# Side-chain replacements in a nanobody designed against MepS

The target is the murein DD-endopeptidase MepS/murein LD-carboxypeptidase from Eubacteriales: MWGAEGPNSFDCSGFTQYVFKKSVGVSIPRVSRDQSKFGQSVSRSNLQKGDLIFFDTDGSNNGYVSHVGIYMGGNQFIHASSSGKKVIISNMSSYYNSAFVNARRVL

The starting binder is a 120-residue nanobody (VHH): QVQLQESGGGLVQPGGSLRLSCAASGSTSNILIMGWYRQDPGKGRELVALINTVLPPRYAGSVKGRFTISRDNAKNTVYLEMSSLKPEDTAVYYCNAESFGSAAFADEFWGQGTQVTVSS

This is the structural model for those sequences.
Amino acid sequence: MWGAEGPNSFDCSGFTQYVFKKSVGVSIPRVSRDQSKFGQSVSRSNLQKGDLIFFDTDGSNNGYVSHVGIYMGGNQFIHASSSGKKVIISNMSSYYNSAFVNARRVL
Amino acid sequence: QVQLQESGGGLVQPGGSLRLSCAASGSTSNILIMGWYRQDPGKGRELVALINTVLPPRYAGSVKGRFTISRDNAKNTVYLEMSSLKPEDTAVYYCNAESFGSAAFADEFWGQGTQVTVSS
């Protein structure tokens, strides 16, 4: 497999990395899978605004982290959409709830 | 396309207070990060404060505890409450916005600046 770094995973994790570095001066890992192991573990029920939230969105459905966003509260998160190639806000729909892998608190 | 309009600058005595405002107009829905930079003549712009929709505000060390950044999302306006002002705070203050219209790349926008002068 050429690079473990498919464009879609970099877009989402590149967005979170940029925002954390720019906004709070914290360097988080480049790849979403590594981000999913960084910081303090946070349960689904304890999500707070600013937590990193991780999903398995690549169809394997085996809990392999392939996507990341930043939780906004109100059952919403902001993320770089790979299909739309833009930053969007999404609700924790049934799809995203079923794709949820874990969450991390950096701050 | 985002237009930024600063206001609230002026002349103030040491120890005084000012409130800067920055109103954003145009394609504002994709703005994630806004903030304030300042510039002395002949120097580069330095960060003063940043605010975003999801993370805590960031402040330059020289202003922490004296300045507060806040955002009114309904008005697309960012404020900088400046207190305990010192002569070294004298500068042109610029509003900055970063829009994430394309994936992972920010478009950057600047206001025209507002003068803050702190002198006895």

The site centers on a target helix bearing Phe15, Tyr18, Val19 and Lys22. The binder's CDR1 rests on this helix, CDR2 reaches past its end to target Ile70 and Met72, and CDR3 lies by target Tyr18 and Val87. Binder Ile33, Tyr37, Leu50 and Glu98 surround target Lys22. Numbering is sequential along each chain and follows no antibody scheme.

All structures and outcomes described here come from computational prediction of the interface, and none has been measured.

## 1. F100V and G101W

In the starting CDR3, Phe100 lies against target Phe15, Tyr18 and Val87, while Gly101 grazes target Lys86. Replacing both is predicted to diminish binding. The design cannot be placed reliably on the target, so the starting sequence remains the working design. Loss of the aromatic ring or added bulk at the glycine could be responsible.

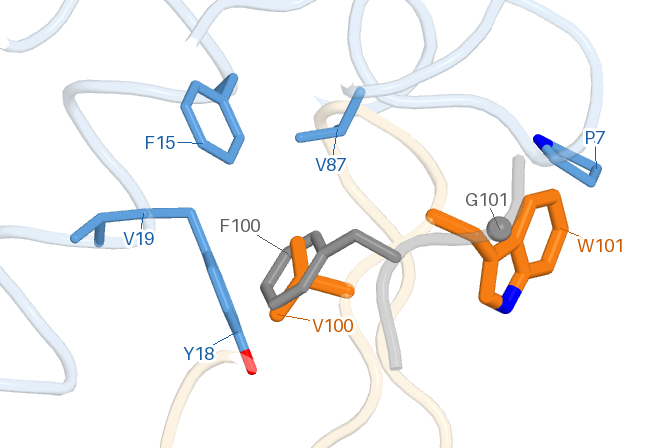
F100V and G101W near target Phe15, Tyr18 and Val87, with old side chains in gray, new ones in orange and target residues in blue. These views use one predicted model apiece and draw its polar contacts as dashes; the description keeps to bonds found in a majority of the models.

## 2. S102D and A104K

Ser102 in CDR3 brushes target Lys85 and Lys86, and nearby Ala104 has no stable partner. The pair is predicted to be tolerated, without gain, and is not kept. Binder Lys104 reaches target Ser9, but binder Tyr37 loses its hydrogen bond to target Lys22 and binder Ala106 leaves target Tyr18. These changes may offset one another.

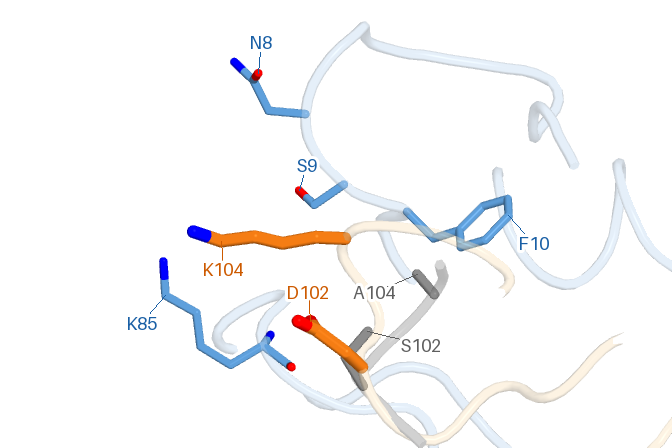
S102D and A104K near target Ser9 and Lys85, with the old binder overlaid on the new pose.

## 3. F105T

Phe105 in CDR3 makes no consistent contact with the target. With threonine here, predicted affinity increases, and this becomes the working design. Binder Thr105 meets target Asn8, and the backbone of binder Ala103 hydrogen-bonds to target Ser9. A small polar side chain probably lets CDR3 settle closer to this target loop.

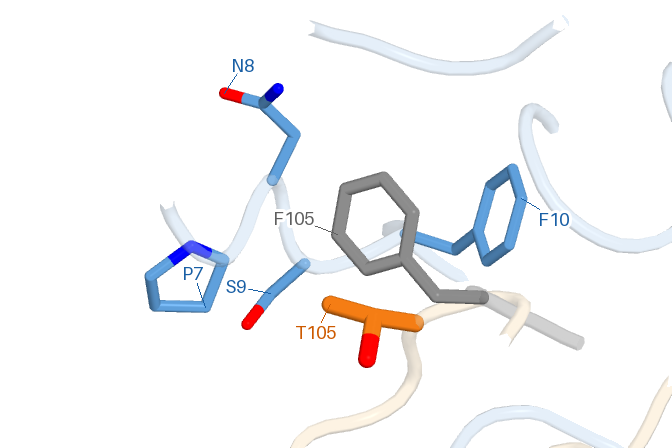
F105T beside target Pro7, Asn8, Ser9 and Phe10.

## 4. I33A

Ile33 in CDR1 leans on target Lys22. Shortening it to alanine is predicted to be severely damaging, and the replacement is discarded. No dependable binding mode emerges. The isoleucine may support the neighboring binder loops, a role that could matter more than its direct contact.

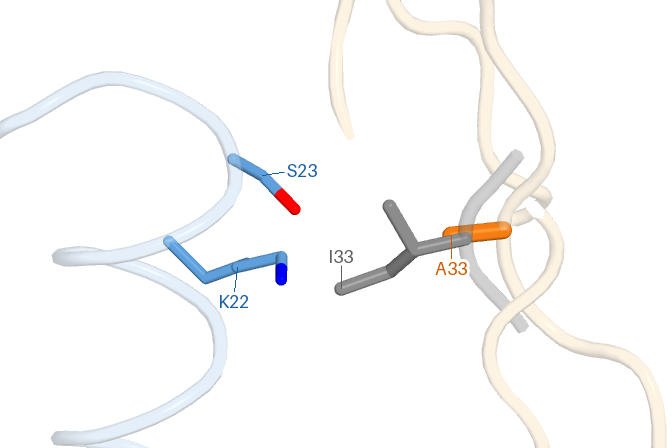
I33A beside target Lys22 and Ser23.

## 5. N52L and A104Q

Asn52 in CDR2 hydrogen-bonds to target Ser23. Ala104 in CDR3 now sits against target Lys85 and Lys86 and forms main-chain hydrogen bonds with target Phe10 and Lys85. The design underperforms in silico and is dropped.

Binder Leu52 touches target Ser23 without the hydrogen bond, binder Gln104 shifts to target Trp2, and binder Ile33 and Tyr37 release target Lys22. The lost backbone pairing is a plausible cause, although neither replacement is tested alone.

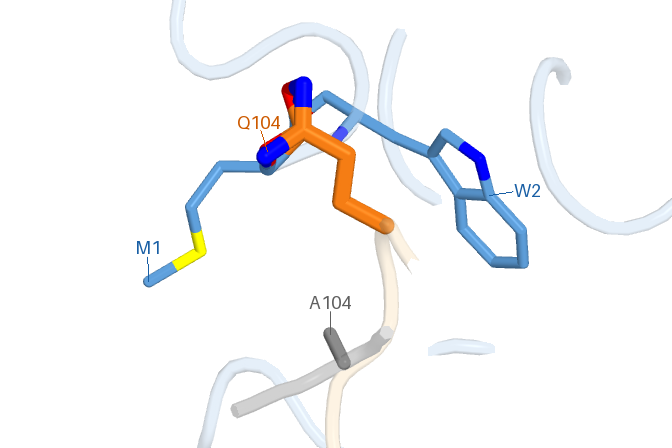
A104Q near target Met1 and Trp2, with the old binder overlaid on the new pose.

## 6. V54F and A106M

Val54 in CDR2 contacts target Ile70 and Met72, and Ala106 in CDR3 contacts target Phe10 and Tyr18. Together the replacements are predicted to boost binding, and both enter the working design.

Binder Phe54 adds target Val19 and Ile78, while binder Met106 keeps the alanine's aromatic partners. Binder Leu32 and Phe100 also reach target Ile78. Better coverage of nonpolar surface probably outweighs the hydrogen bonds lost to target Ser23 and Lys49, but each replacement's share is unknown.

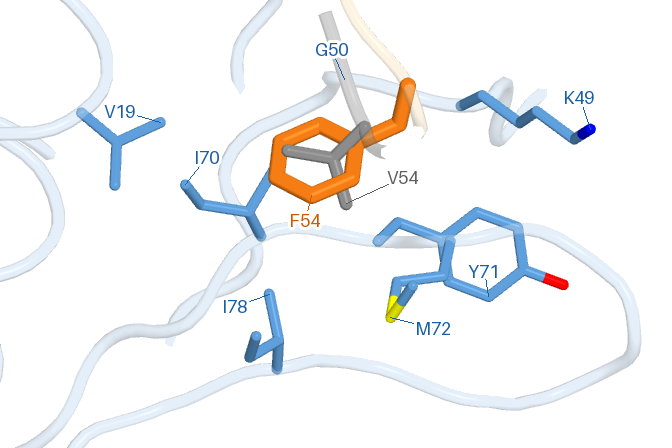
V54F among target Val19, Ile70, Met72 and Ile78.

## 7. L50E

Leu50 in CDR2 flanks target Lys22. Predicted affinity decreases sharply with glutamate, so leucine stays. The complex has no well-defined arrangement. Although glutamate can pair with lysine, binder Glu98 already does so, and another carboxylate would probably be costly to bury in place of a nonpolar side chain.

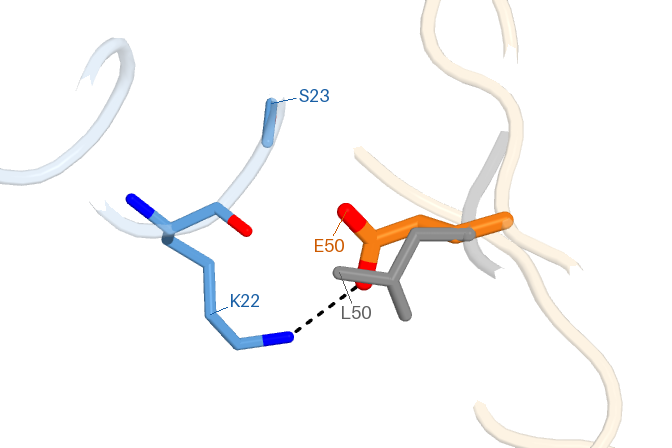
L50E beside target Lys22 and Ser23.

## 8. R58Y and G101W

Arg58 in CDR2 hydrogen-bonds to the backbone of target Lys21 and Lys22 and runs along target Ser23, Val24 and Gly25. Gly101 in CDR3 skims target Lys86 and Val87. The pair is predicted to be highly damaging and is rejected.

Binder Tyr58 retains some packing but loses the hydrogen bonds, and binder Trp101 finds no steady partner. Arginine likely suits the exposed carbonyls at the helix end, though the tryptophan may contribute to the loss.

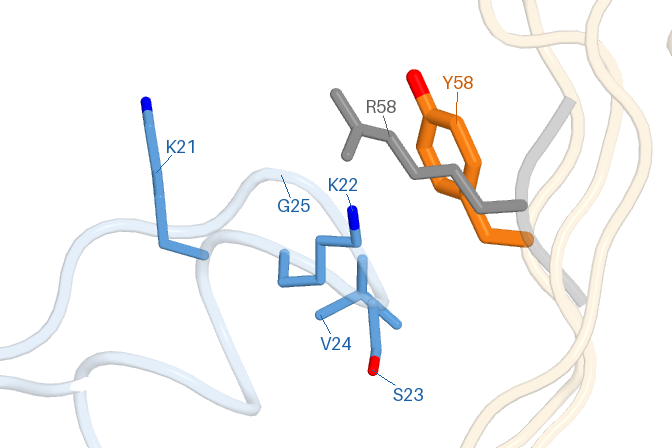
R58Y beside target residues Lys21 through Gly25.

## 9. L55I and A104T

Leu55 in CDR2 nestles among target Phe20, Val24 and Gly50, while Ala104 in CDR3 pairs with the backbone of target Phe10 and Lys85. This design underperforms by a wide margin in silico and is set aside.

Binder Ile55 trades target Val24 and Gly50 for Ser23, and binder Thr104 loses the backbone pairing. Both new side chains branch close to the main chain, which may hinder a close fit at either position.

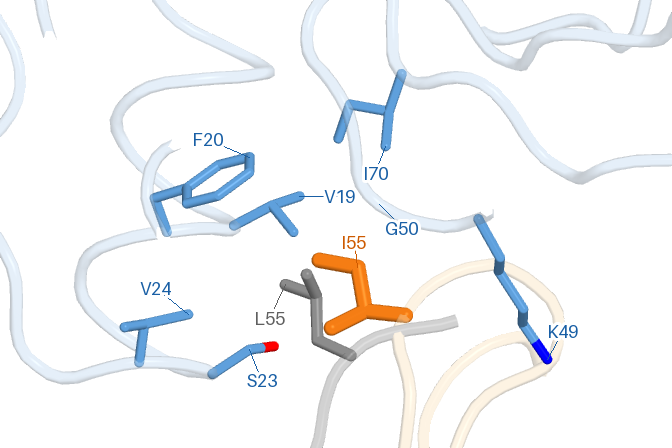
L55I among target Phe20, Ser23, Val24 and Gly50.

## 10. N96Q and F100Y

In CDR3, Asn96 lies at the fringe of target Lys22, and Phe100 covers target Ile78, Val87 and Ile89. Predicted affinity is essentially unchanged, and the working design stands.

Binder Tyr100 covers the same residues, suggesting that either aromatic ring serves. Binder Gly101 gains a main-chain hydrogen bond with target Val87, while binder Glu108 loses a salt bridge to target Lys22.

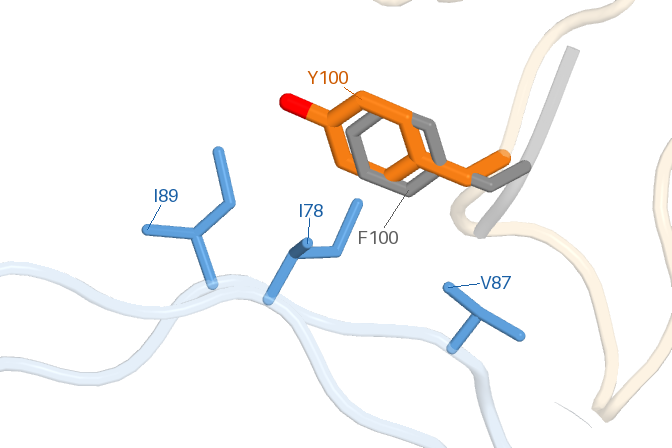
F100Y against target Ile78, Val87 and Ile89.

## 11. I33V and L55H

Ile33 in CDR1 adjoins target Lys22, and Leu55 in CDR2 contacts target Phe20, Val24 and Gly50. The replacements are predicted to diminish binding greatly and are not retained. No reliable pose is found. Polar histidine probably fits the leucine's greasy niche poorly, and shortening the isoleucine may add to the cost.

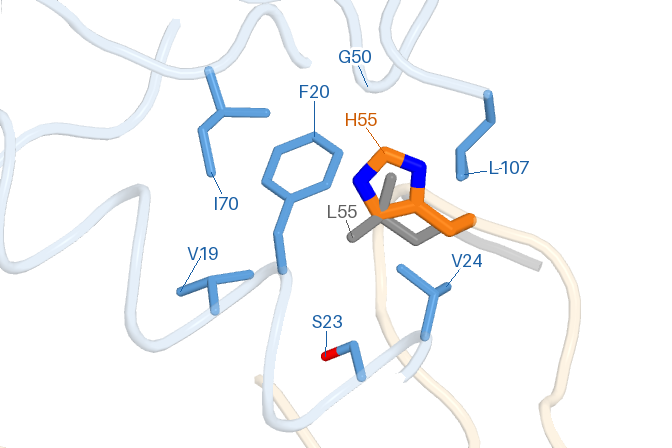
L55H near target Phe20, Val24 and Gly50, with the variant overlaid on the earlier design's pose.

## 12. F54H and L55Q

Phe54 in CDR2 spans target Val19, Ile70, Met72 and Ile78, and its neighbor Leu55 sits by target Phe20, Val24 and Gly50. Predicted affinity decreases steeply, and neither replacement is kept. The binder's placement becomes uncertain, plausibly because polar groups must shed water to enter this patch and find few hydrogen-bond partners there.

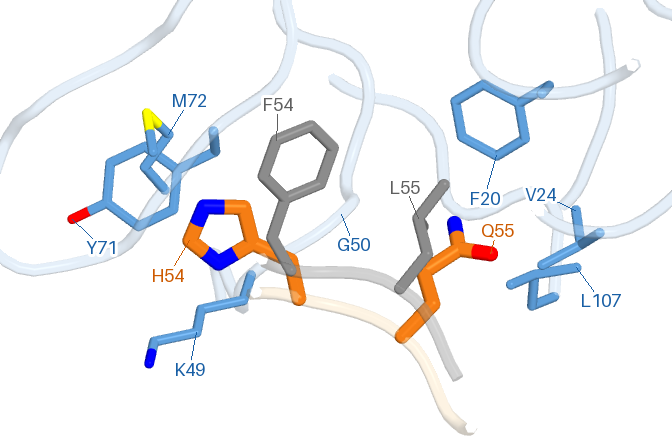
F54H and L55Q near target Phe20, Val24 and Met72, with the variant overlaid on the earlier design's pose.

## 13. S102A and T105S

Within CDR3, Ser102 lightly contacts target Lys86, and Thr105 skirts target Asn8, Ser9, Phe10 and Val87. The pair is predicted to be tolerated but brings no advantage, so it is not adopted.

Binder Ser105 rests on target Asn8. Hydrogen bonds form elsewhere to target Ser23 and Val87, while binder Glu108 loses its salt bridge to target Lys22. Either small hydroxyl side chain seems adequate at position 105.

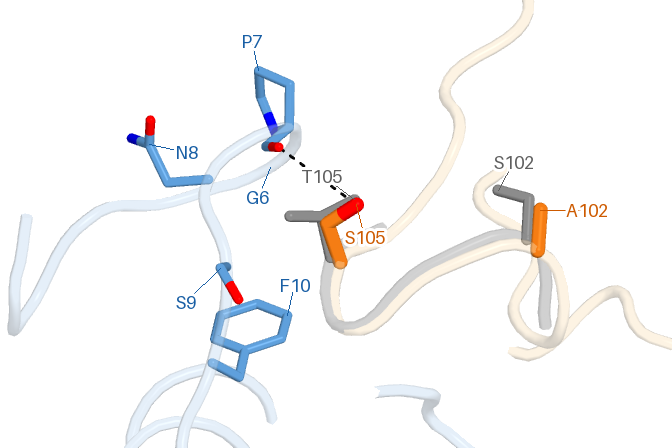
T105S and S102A, shown with target residues Gly6 through Phe10.

## 14. F100M

Phe100 in CDR3 lies across target strand residues Ile78, Val87 and Ile89. Methionine underperforms in silico, so phenylalanine remains. Binder Met100 reaches only target Val87, and binder Ala103 loses its main-chain hydrogen bond to that residue. A flat, rigid ring probably covers this surface and steadies the loop better than a flexible chain.

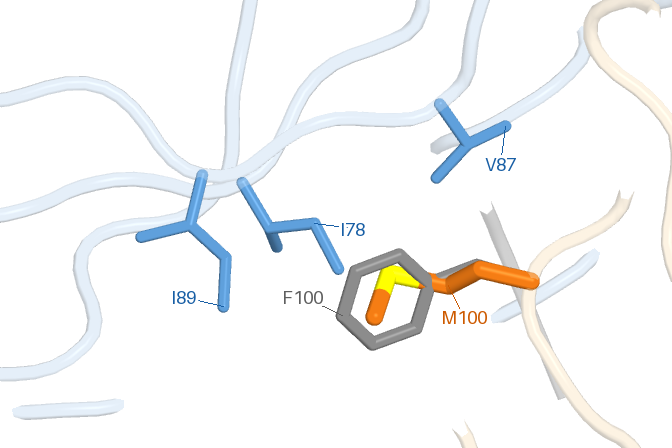
F100M against target Ile78, Val87 and Ile89.

## 15. L32Y and F54L

Leu32 in CDR1 and Phe54 in CDR2 share target Ile78, with Phe54 also touching target Val19, Ile70 and Met72. The combination is predicted to be strongly damaging and is discarded.

Binder Tyr32 still meets target Ile78, and binder Leu54 gives up only target Val19. CDR3 loses packing with target Ile89 and a hydrogen bond to target Val87, but other contacts form. These shifts do not readily explain so large an effect.

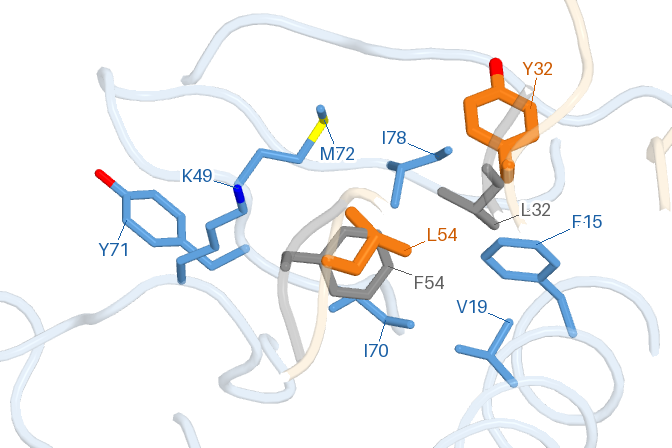
F54L and L32Y among target Val19, Ile70, Met72 and Ile78.

## 16. F54K and P56N

In CDR2, Phe54 occupies the patch around target Ile70 and Met72, and Pro56 rests on target Leu107. Predicted affinity decreases drastically, and the working design is unchanged.

The binder adopts a different pose, with its Lys54 at target Ser82 and its Asn56 hydrogen-bonded to target Asn61 and Tyr95. A charge facing nonpolar surface, the loss of proline's rigidity, or both may disfavor the original site.

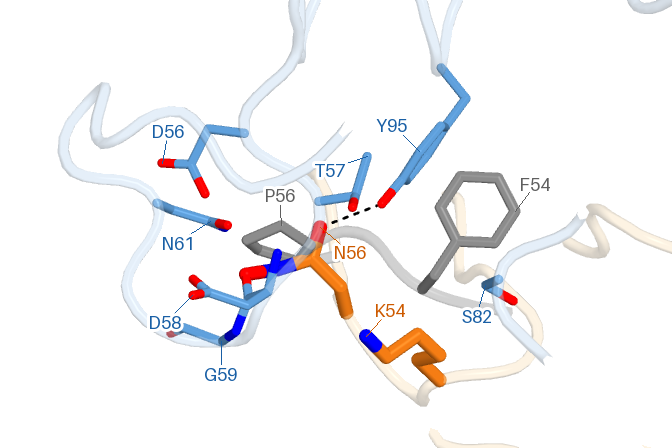
F54K and P56N near target Asn61, Ser82 and Tyr95, with the old binder overlaid on the new pose.

## 17. F54I and S102R

Phe54 in CDR2 contacts target Val19, Ile70, Met72 and Ile78, while Ser102 in CDR3 just reaches target Lys86. The pair is predicted to be advantageous and is carried forward.

Binder Ile54 lies against target Lys49, Ile70 and Met72, and binder Arg102 remains peripheral. Binder Gly101 gains a main-chain hydrogen bond with target Val87, while binder Ile33 leaves target Lys22. The loops may seat better, but the contacts do not show which replacement is responsible.

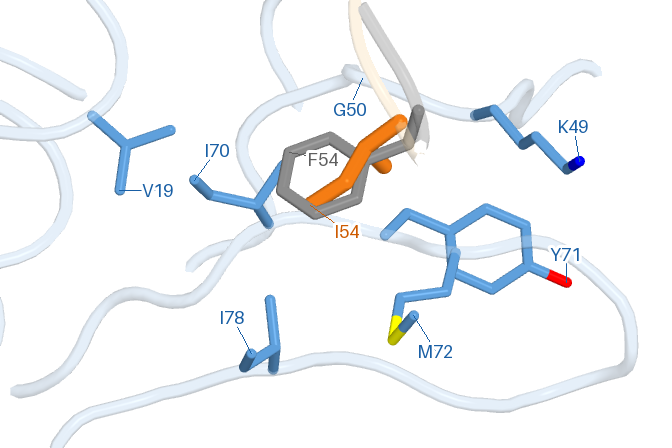
F54I among target Lys49, Ile70 and Met72.

## The resulting design and the target's preferences

The best design overall carries V54I, S102R, F105T and A106M, and it far outperforms the start in silico, with a confidently modelled interface: QVQLQESGGGLVQPGGSLRLSCAASGSTSNILIMGWYRQDPGKGRELVALINTILPPRYAGSVKGRFTISRDNAKNTVYLEMSSLKPEDTAVYYCNAESFGRAATMDEFWGQGTQVTVSS

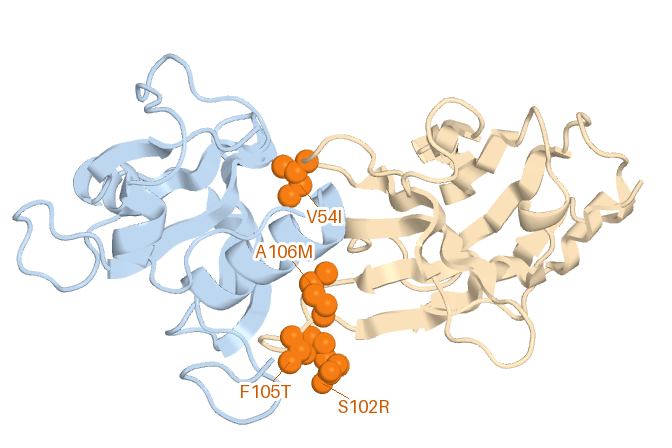
The whole final complex, with the target in pale blue, the binder in pale orange and side chains that differ from the start as orange spheres.

In CDR2, the predictions favor nonpolar residues: isoleucine or phenylalanine at 54 against target Ile70 and Met72, leucine at 55 by target Phe20 and Val24, and proline at 56 on target Leu107. Binder Arg58 supplies hydrogen bonds to the helix end. Around target Lys22, they favor keeping binder Tyr37, Leu50 and Glu98, along with Ile33, even though its direct contact is absent from the final model.

In CDR3, they favor an aromatic ring at 100 over target Ile78, Val87 and Ile89, and a small polar residue at 105. Binder Gly101, Ala103 and Ala104 pair with the target backbone, and binder Met106 covers target Phe10 and Tyr18. Position 102 accepts varied side chains.

The predictions argue most directly against alanine at binder position 33, glutamate at 50 and methionine at 100. Paired replacements also caution against polar or charged residues at 54 and 55, tryptophan at 101, and enlarging Ala104 once its backbone is engaged. Even conservative changes such as L55I and F54L appear in designs with much lower predicted affinity, so nonpolar character alone may not ensure a fit.